The target is a PDZ domain-containing protein from Nematoda.

Target sequence: MFQVSRRLRSRSLQLFTGLAIWKCVPIIVQLEKDSRGLGFSVVDYRDPLHPGESVIVVRSLVPGGLAQADGRIVPGDRLMFVNDEDLSNSTLEHAVAVLKSAPDGLVRLGIAKPVPIEQVMYNNSSK

Starting minibinder sequence: SKAERERELREMAERLIERLLEQGNVADAQLALFYYRFFMEFKDEISPDWLERMLREIAERNQ

Computed backbone of the complex, before any changes:
């Protein structure tokens, strides 16, 4: 059990330049929020290779909730914005407050998918 | 059991990553590793069914 985890960790340190990075350009997911909420929770995730940086990441989906039924949002996705609120540099507390305070009705979510580090570098080279 | 399911998912991830590296697909190996580590960090809150689905999607596109 722990041997496999040690092996995966060791191989990651030796073979990979980094973990998956989220795309800079999010997809737009629109959900019709009601009293049940959007159906997902978030955490402030720190990439081990960039420990001074944390981002808001979808942690889990509520079974039977709006996000799960929609299917475009999964754990590991980064939450970039909610409606007009930019969360790209947000604390977890602020992100949760924004999600809770979003009015019922149509909510626009900026969702960035995880991608391999090499793919992100190609996509961002034009910056 | 829960421990058996986690062992099965660990073995699935390990075999997939090894195969991807043998094929030279470092990008998908890194992605599989990210999903596995993310699951292990938040496993009390993330369904193991999610990890299985992520690993299978990677495996299937690399058949």
């Amino acid at each position: 059990m722990f041997q496999v985890s040690r092996r995966l960790r060791s191989r990651s340190l030796q073979l990979f330049t980094g973990l998956a990075i989220w795309k800079c350009v999010p997809i737009i997911v629109q959900l019709e929020k009601d009293s049940r909420g959007l159906g997902f929770s978030v955490v402030d995730y720190r990439d081990p290779l960039h420990p001074g940086e944390s981002v808001i990441v979808v942690r889990s989906l509520v079974p039977g909730g709006l996000a799960q039924a929609d299917g475009r949002i999964v754990p590991g996705d980064r939450l970039m914005f909610v409606n007009d609120e930019d969360l790209s540099n947000s604390t977890l507390e602020h992100a949760v407050a924004v999600l809770k305070s979003a009015p019922d009705g149509l909510v626009r979510l900026g969702i960035a998918k995880p991608v391999p580090i090499e793919q992100v570098m190609y996509n961002n080279s034009s910056k | 059991s829960k421990a058996e399911r986690e062992r099965e998912l660990r073995e699935m991830a390990e075999r997939l990553i090894e195969r991807l590296l043998e094929q030279g697909n470092v990008a998908d190996a890194q992605l599989a590793l990210f999903y596995y580590r993310f699951f292990m960090e938040f496993k009390d809150e993330i369904s193991p069914d999610w990890l299985e689905r992520m690993l299978r999607e990677i495996a299937e596109r690399n058949q």

Every structure and outcome described here is a computed prediction, not a measurement.

## Positions 2 and 17

What happens with arginine in place of Lys2 and threonine in place of Ile17, both in the binder's first helix? The pair is predicted to be neutral. Position 2 makes no lasting contact either way, and threonine, like isoleucine, only grazes the target's Leu8. The pose shifts, but the starting design remains the current lead.

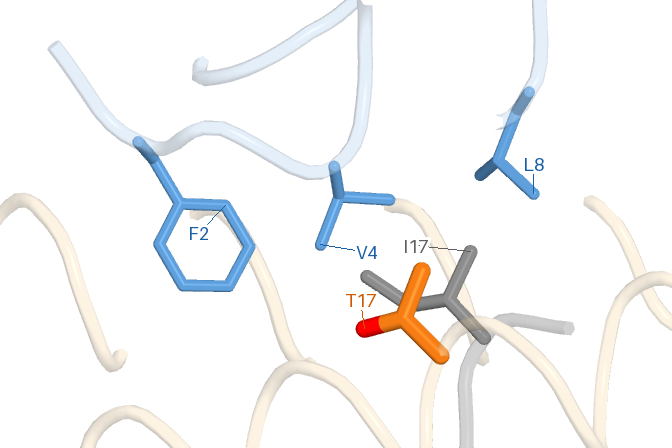
Threonine in place of Ile17 near target Phe2, Val4 and Leu8, with the old side chain gray, the new one orange and target residues blue. The close-ups each come from a single predicted structure, whose polar contacts are dashed; a bond that most other predictions lack is treated as absent in the text.

## Positions 14, 31 and 33

How does the binder fare with tyrosine in place of Glu14 in the first helix, plus serine in place of Leu31 and tyrosine in place of Leu33 in the second? It underperforms in silico and cannot be placed reliably. Glu14 normally touches the target's Val4 and forms a salt bridge with its Arg7, while the leucines meet its Pro114 and Phe16, respectively. Losing the charge or disturbing either greasy contact could be responsible.

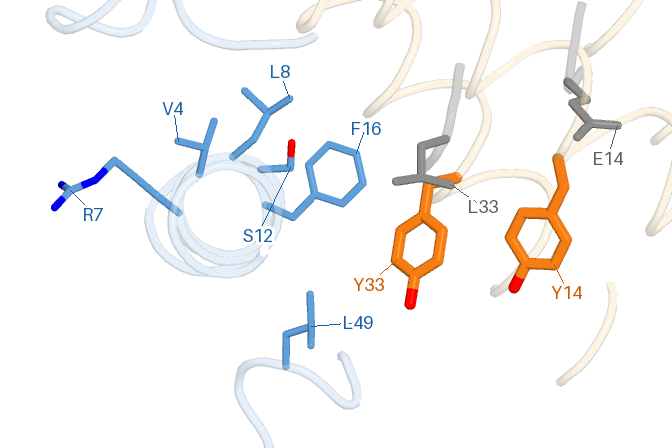
Tyrosines in place of Leu33 and Glu14, with target Val4, Arg7 and Phe16.

## Positions 37 and 46

What about methionine in place of Arg37 in the second helix, with valine in place of Ile46 in the following loop? This candidate is inferior by the score, and its pose is uncertain. Arg37 has no stable partner and Ile46 merely brushes the target's Arg59 and Pro75, so the contacts offer little explanation.

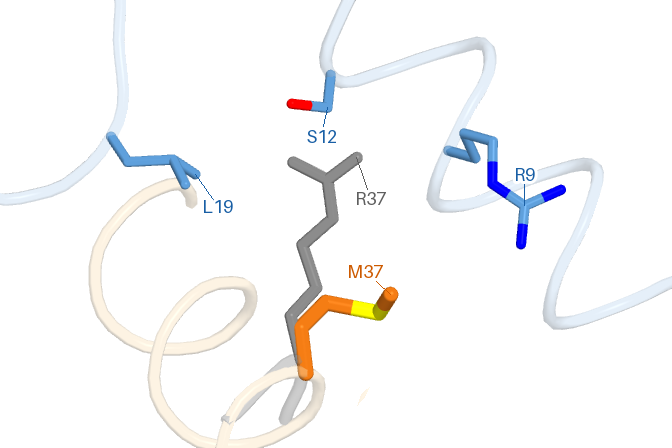
Methionine in place of Arg37, overlaid on the earlier pose near target Arg9, Ser12 and Leu19.

## Positions 28, 30 and 33

What if the second helix takes glutamate in place of Asp28, histidine in place of Gln30 and alanine in place of Leu33? The candidate outperforms in silico and becomes the current lead. Glutamate, one carbon longer, reaches the target's Pro116, where aspartate had no regular contact. Positions 30 and 33 still meet the target's Phe16. As the pose shifts, binder Leu31 gains Pro116 and binder Tyr35 gains Pro114. Fuller coverage of these nonpolar target prolines may explain the gain, though no single change can take the credit.

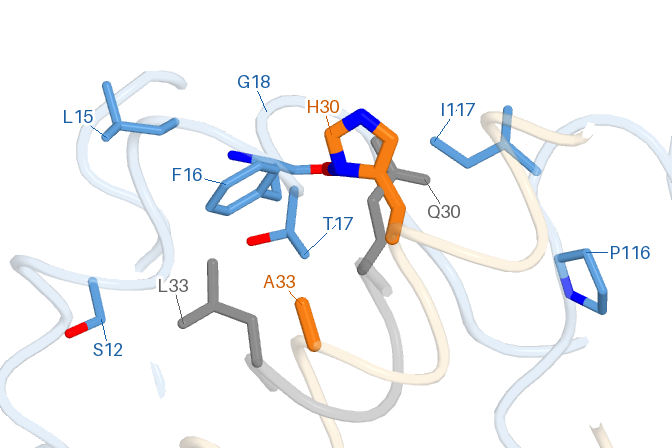
Histidine in place of Gln30 and alanine in place of Leu33, near target Leu15, Phe16 and Thr17.

## Positions 28 and 37

What comes of alanine in place of Glu28 and methionine in place of Arg37? They are predicted to be deleterious, leaving no dependable pose. Alanine may be too short to keep glutamate's contact with the target's Pro116. Arg37 only skims the target's Leu13, Phe16 and Thr17, yet both candidates with methionine here fall behind, each alongside another change.

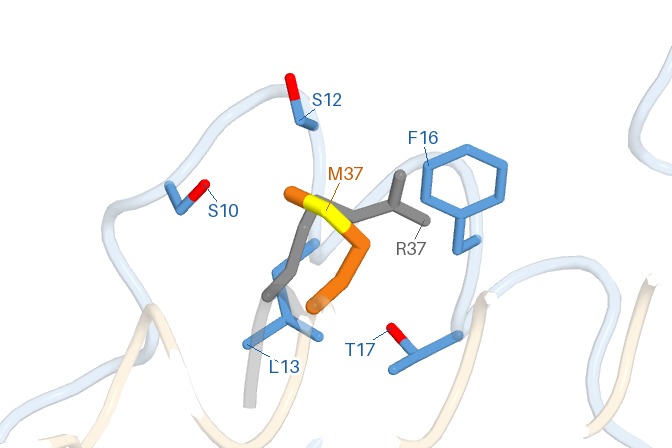
Methionine in place of Arg37, with target Leu13, Phe16 and Thr17.

## Positions 30 and 46

Where do serine in place of His30 and valine in place of Ile46 leave the binder? They leave it inferior by the score. Serine still touches the target's Phe16, but the shorter valine loses isoleucine's contact with Pro75 and only brushes Arg59. That loss may outweigh the new contacts of binder Val26 with target Phe16 and binder Arg37 with target Thr17.

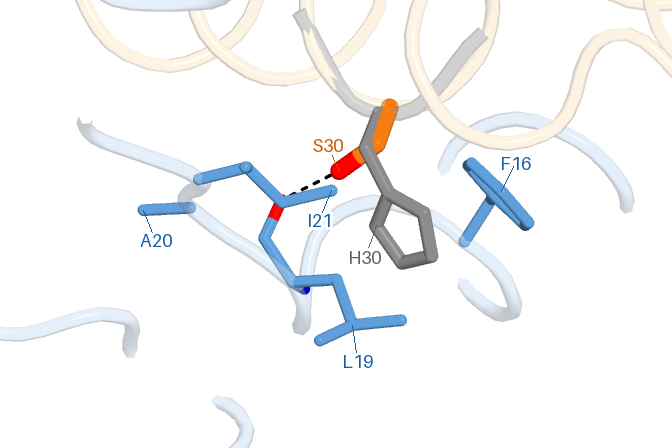
Serine in place of His30 near target Phe16 and Leu19, with the old binder overlaid on the new pose.

## Positions 28, 37 and 42

How does the second helix respond to valine in place of Glu28, proline in place of Arg37 and isoleucine in place of Phe42? The candidate underperforms badly in silico, with no trustworthy placement. Proline lacks the backbone NH that a helix needs and may distort this one. The changes also remove the glutamate that meets the target's Pro116 and the aromatic ring that lies against its Val43 and Arg59.

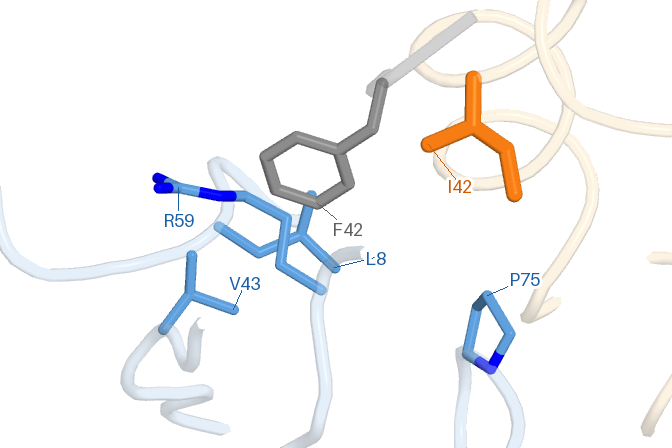
Isoleucine in place of Phe42, overlaid on the earlier pose with target Val43, Arg59 and Pro75.

## Positions 27 and 34

What follows from lysine in place of Ala27 and valine in place of Phe34, also in the second helix? The pair is predicted to be strongly deleterious, and the pose becomes unreliable. Ala27 sits against the target's Pro116 and Glu118, where lysine may crowd the fit despite complementing the glutamate's charge. Phe34 spans the target's Trp22, Gly76 and Pro114, a surface probably too broad for valine.

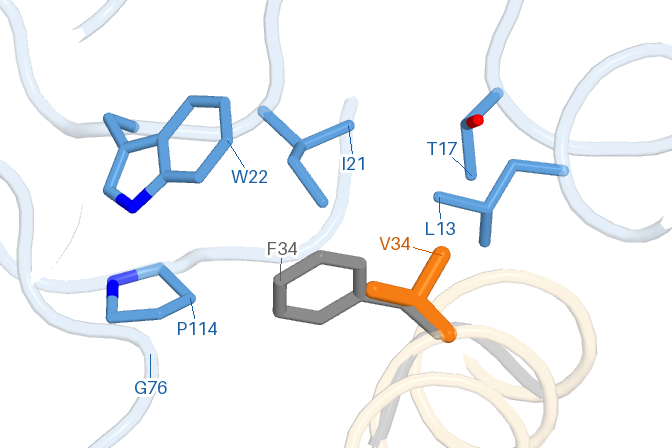
Valine in place of Phe34, overlaid on the earlier pose with target Trp22, Gly76 and Pro114.

## Positions 25 and 45

What do two loop changes bring, lysine in place of Asn25 and lysine in place of Glu45? The result is inferior by the score. Position 25 has no lasting contact in either form. Lys45 still touches the target's Arg59, but the salt bridge gives way to neighboring positive charges. This is the likely cost, even though binder Arg37 gains a contact with target Thr17.

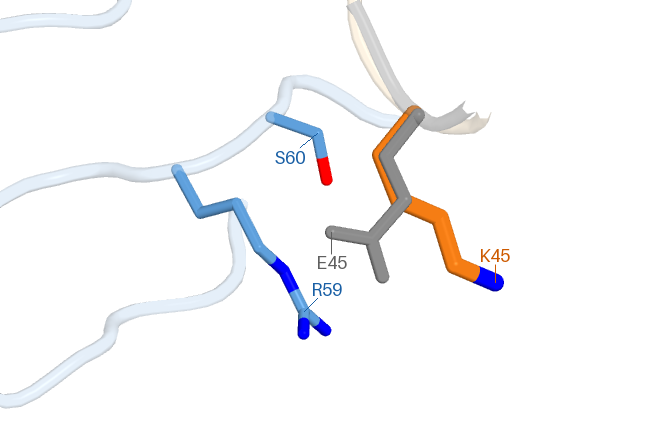
Lysine in place of Glu45 beside target Arg59 and Ser60, with the old binder overlaid on the new pose.

## Positions 34 and 53

What is the effect of arginine in place of Phe34, with histidine in place of Arg53 in the third helix? The candidate is far inferior by the score and lacks a credible pose. Arg53 has no regular target partner, so suspicion falls on position 34. Valine offered little bulk, and arginine brings a charge, which suggests that the target's Trp22, Gly76 and Pro114 favor something both large and nonpolar.

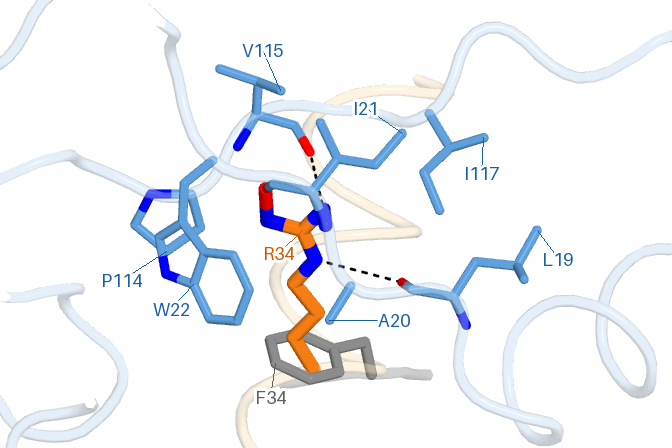
Arginine in place of Phe34, with target Ile21, Trp22 and Pro114.

## Positions 30 and 45

How do serine in place of His30 and aspartate in place of Glu45 compare with the current lead? They are predicted to be neutral and are not carried forward. Serine trades the contact with target Phe16 for a hydrogen bond to the backbone of target Leu19. Aspartate lies less closely against the target's Arg59 but keeps the salt bridge, so charge seems to matter more than length here.

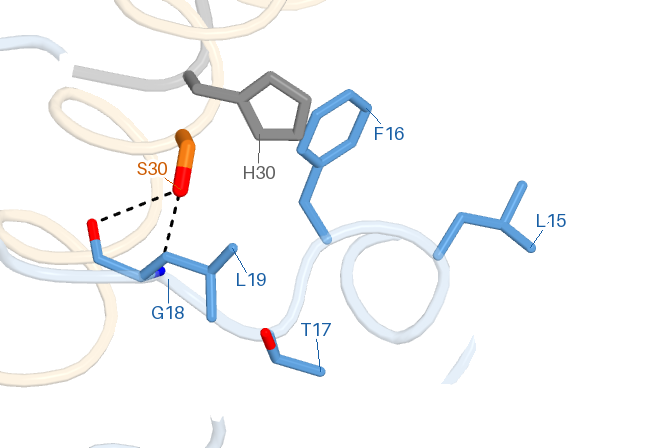
Serine in place of His30, with target Phe16 and Leu19.

## Positions 25, 35 and 45

What happens with arginine in place of Asn25, methionine in place of Tyr35 in the second helix, and isoleucine in place of Glu45? The candidate underperforms by a wide margin in silico, its placement in doubt. Asn25 has no stable contact to lose. But methionine removes the ring resting on the target's Pro114, and isoleucine cannot form a salt bridge with its Arg59. Either loss could contribute.

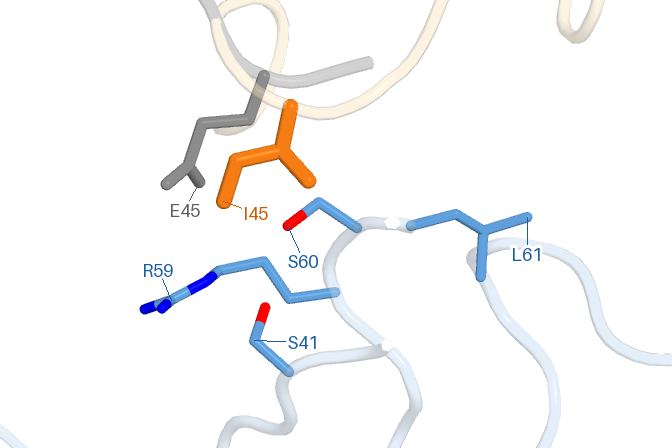
Isoleucine in place of Glu45, overlaid on the earlier pose with target Arg59 and Ser60.

## Positions 33 and 46

What about asparagine in place of Ala33 and leucine in place of Ile46? These are predicted to be strongly deleterious, and no convincing pose emerges. Ala33 meets the target's Phe16, and Ile46 its Pro75. Asparagine is polar and less suited to a helix, while leucine branches differently from isoleucine. The contacts cannot tell us which matters more.

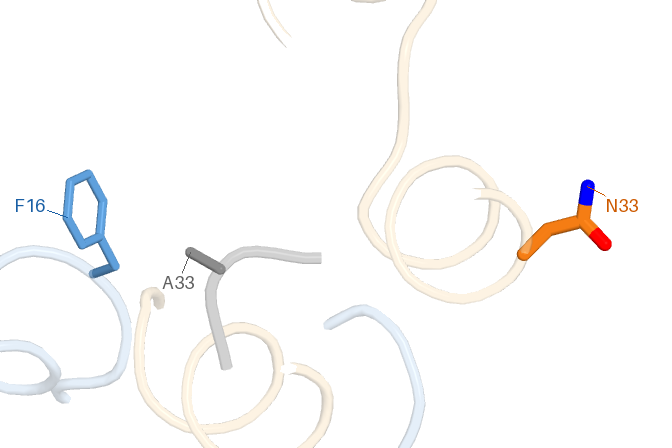
Asparagine in place of Ala33, overlaid on the earlier pose beside target Phe16.

## Positions 2 and 17 again

What do arginine in place of Lys2 and threonine in place of Ile17 do on the current lead? This time the candidate is far superior by the score, and both changes are kept. Position 2 still has no steady partner. Threonine's hydroxyl group, which isoleucine lacks, allows a hydrogen bond to the target's Ser12, while binder Ala33 leaves target Phe16. The same pair was neutral on the starting design, so its value appears to depend on the intervening changes at 28, 30 and 33.

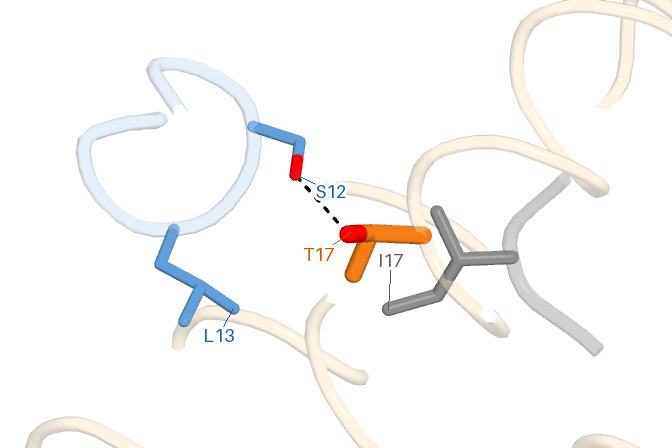
Threonine in place of Ile17, with target Ser12 and Leu13.

## Positions 23 and 33

What comes of arginine in place of Gln23 in the first helix and serine in place of Ala33? The pair is predicted to be beneficial, making this the current lead. Neither residue at 23 holds a target contact. Ala33 now rests against the target's Leu13, and serine keeps that contact, adds Leu15 and hydrogen bonds to the backbone of both. A small hydroxyl-bearing side chain can satisfy a loop's exposed backbone without crowding it, which plausibly explains the gain.

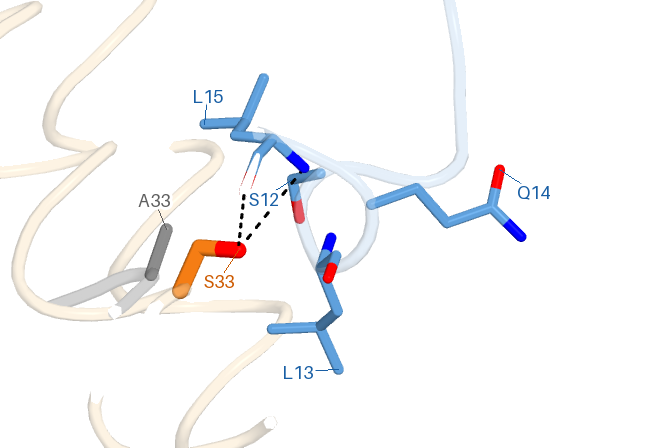
Serine in place of Ala33, with target Leu13, Gln14 and Leu15.

## Positions 27 and 37

How does the binder fare with isoleucine in place of Ala27 and leucine in place of Arg37? It is far inferior by the score, with an unresolved pose. Isoleucine may be too bulky against the target's Pro116. In the current lead, Arg37 touches the target's Phe16 and hydrogen bonds to the backbone of its Leu15, a bond that leucine's side chain cannot make.

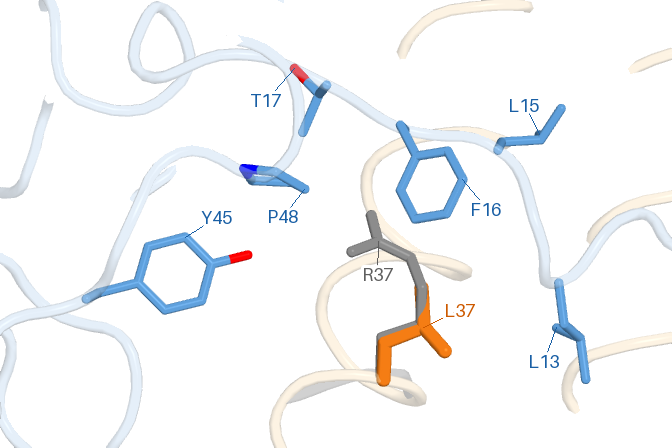
Leucine in place of Arg37, overlaid on the earlier pose with target Leu15, Phe16 and Thr17.

## What the target favors

The best design overall carries Arg2, Thr17, Arg23, Glu28, His30 and Ser33. It far outperforms the starting design in silico, and its interface is predicted with confidence.

Final sequence: SRAERERELREMAERLTERLLERGNVAEAHLASFYYRFFMEFKDEISPDWLERMLREIAERNQ

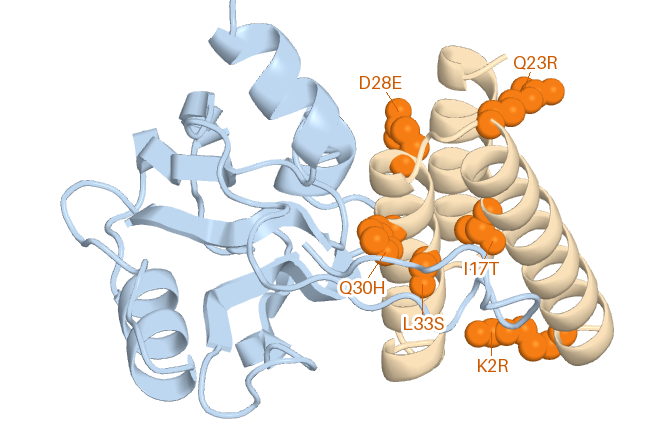
The final complex, with the target pale blue, the binder pale orange and side chains that differ from the start as orange spheres.

The predictions favor an aromatic core on the binder's second helix. Phe34 covers the target's Ile21, Trp22, Tyr45 and Gly76; Phe38 its Tyr45, Val57, Arg59, Pro75 and Gly76; and Phe42 its Val43 and Arg59. Binder Ala27, Glu28, Leu31 and Tyr35 line the target's stretch from Pro114 to Pro116, apparently with a small residue preferred at 27 and a longer one at 28. Binder Ile46 and Trp50 rest against target Pro75, with Trp50 also hydrogen bonding to its backbone.

Around that core, the predictions favor well-placed polar groups. Binder Thr17, Ser33 and Arg37 form hydrogen bonds with the target's loop from Ser12 to Leu15, and an acid at binder position 45 pairs with target Arg59. Position 30 seems more tolerant.

Although changes always come in groups, the predictions argue against shrinking or charging Phe34, enlarging Ala27, removing the acid at 45, replacing Arg37 or Ile46, and putting proline in the second helix.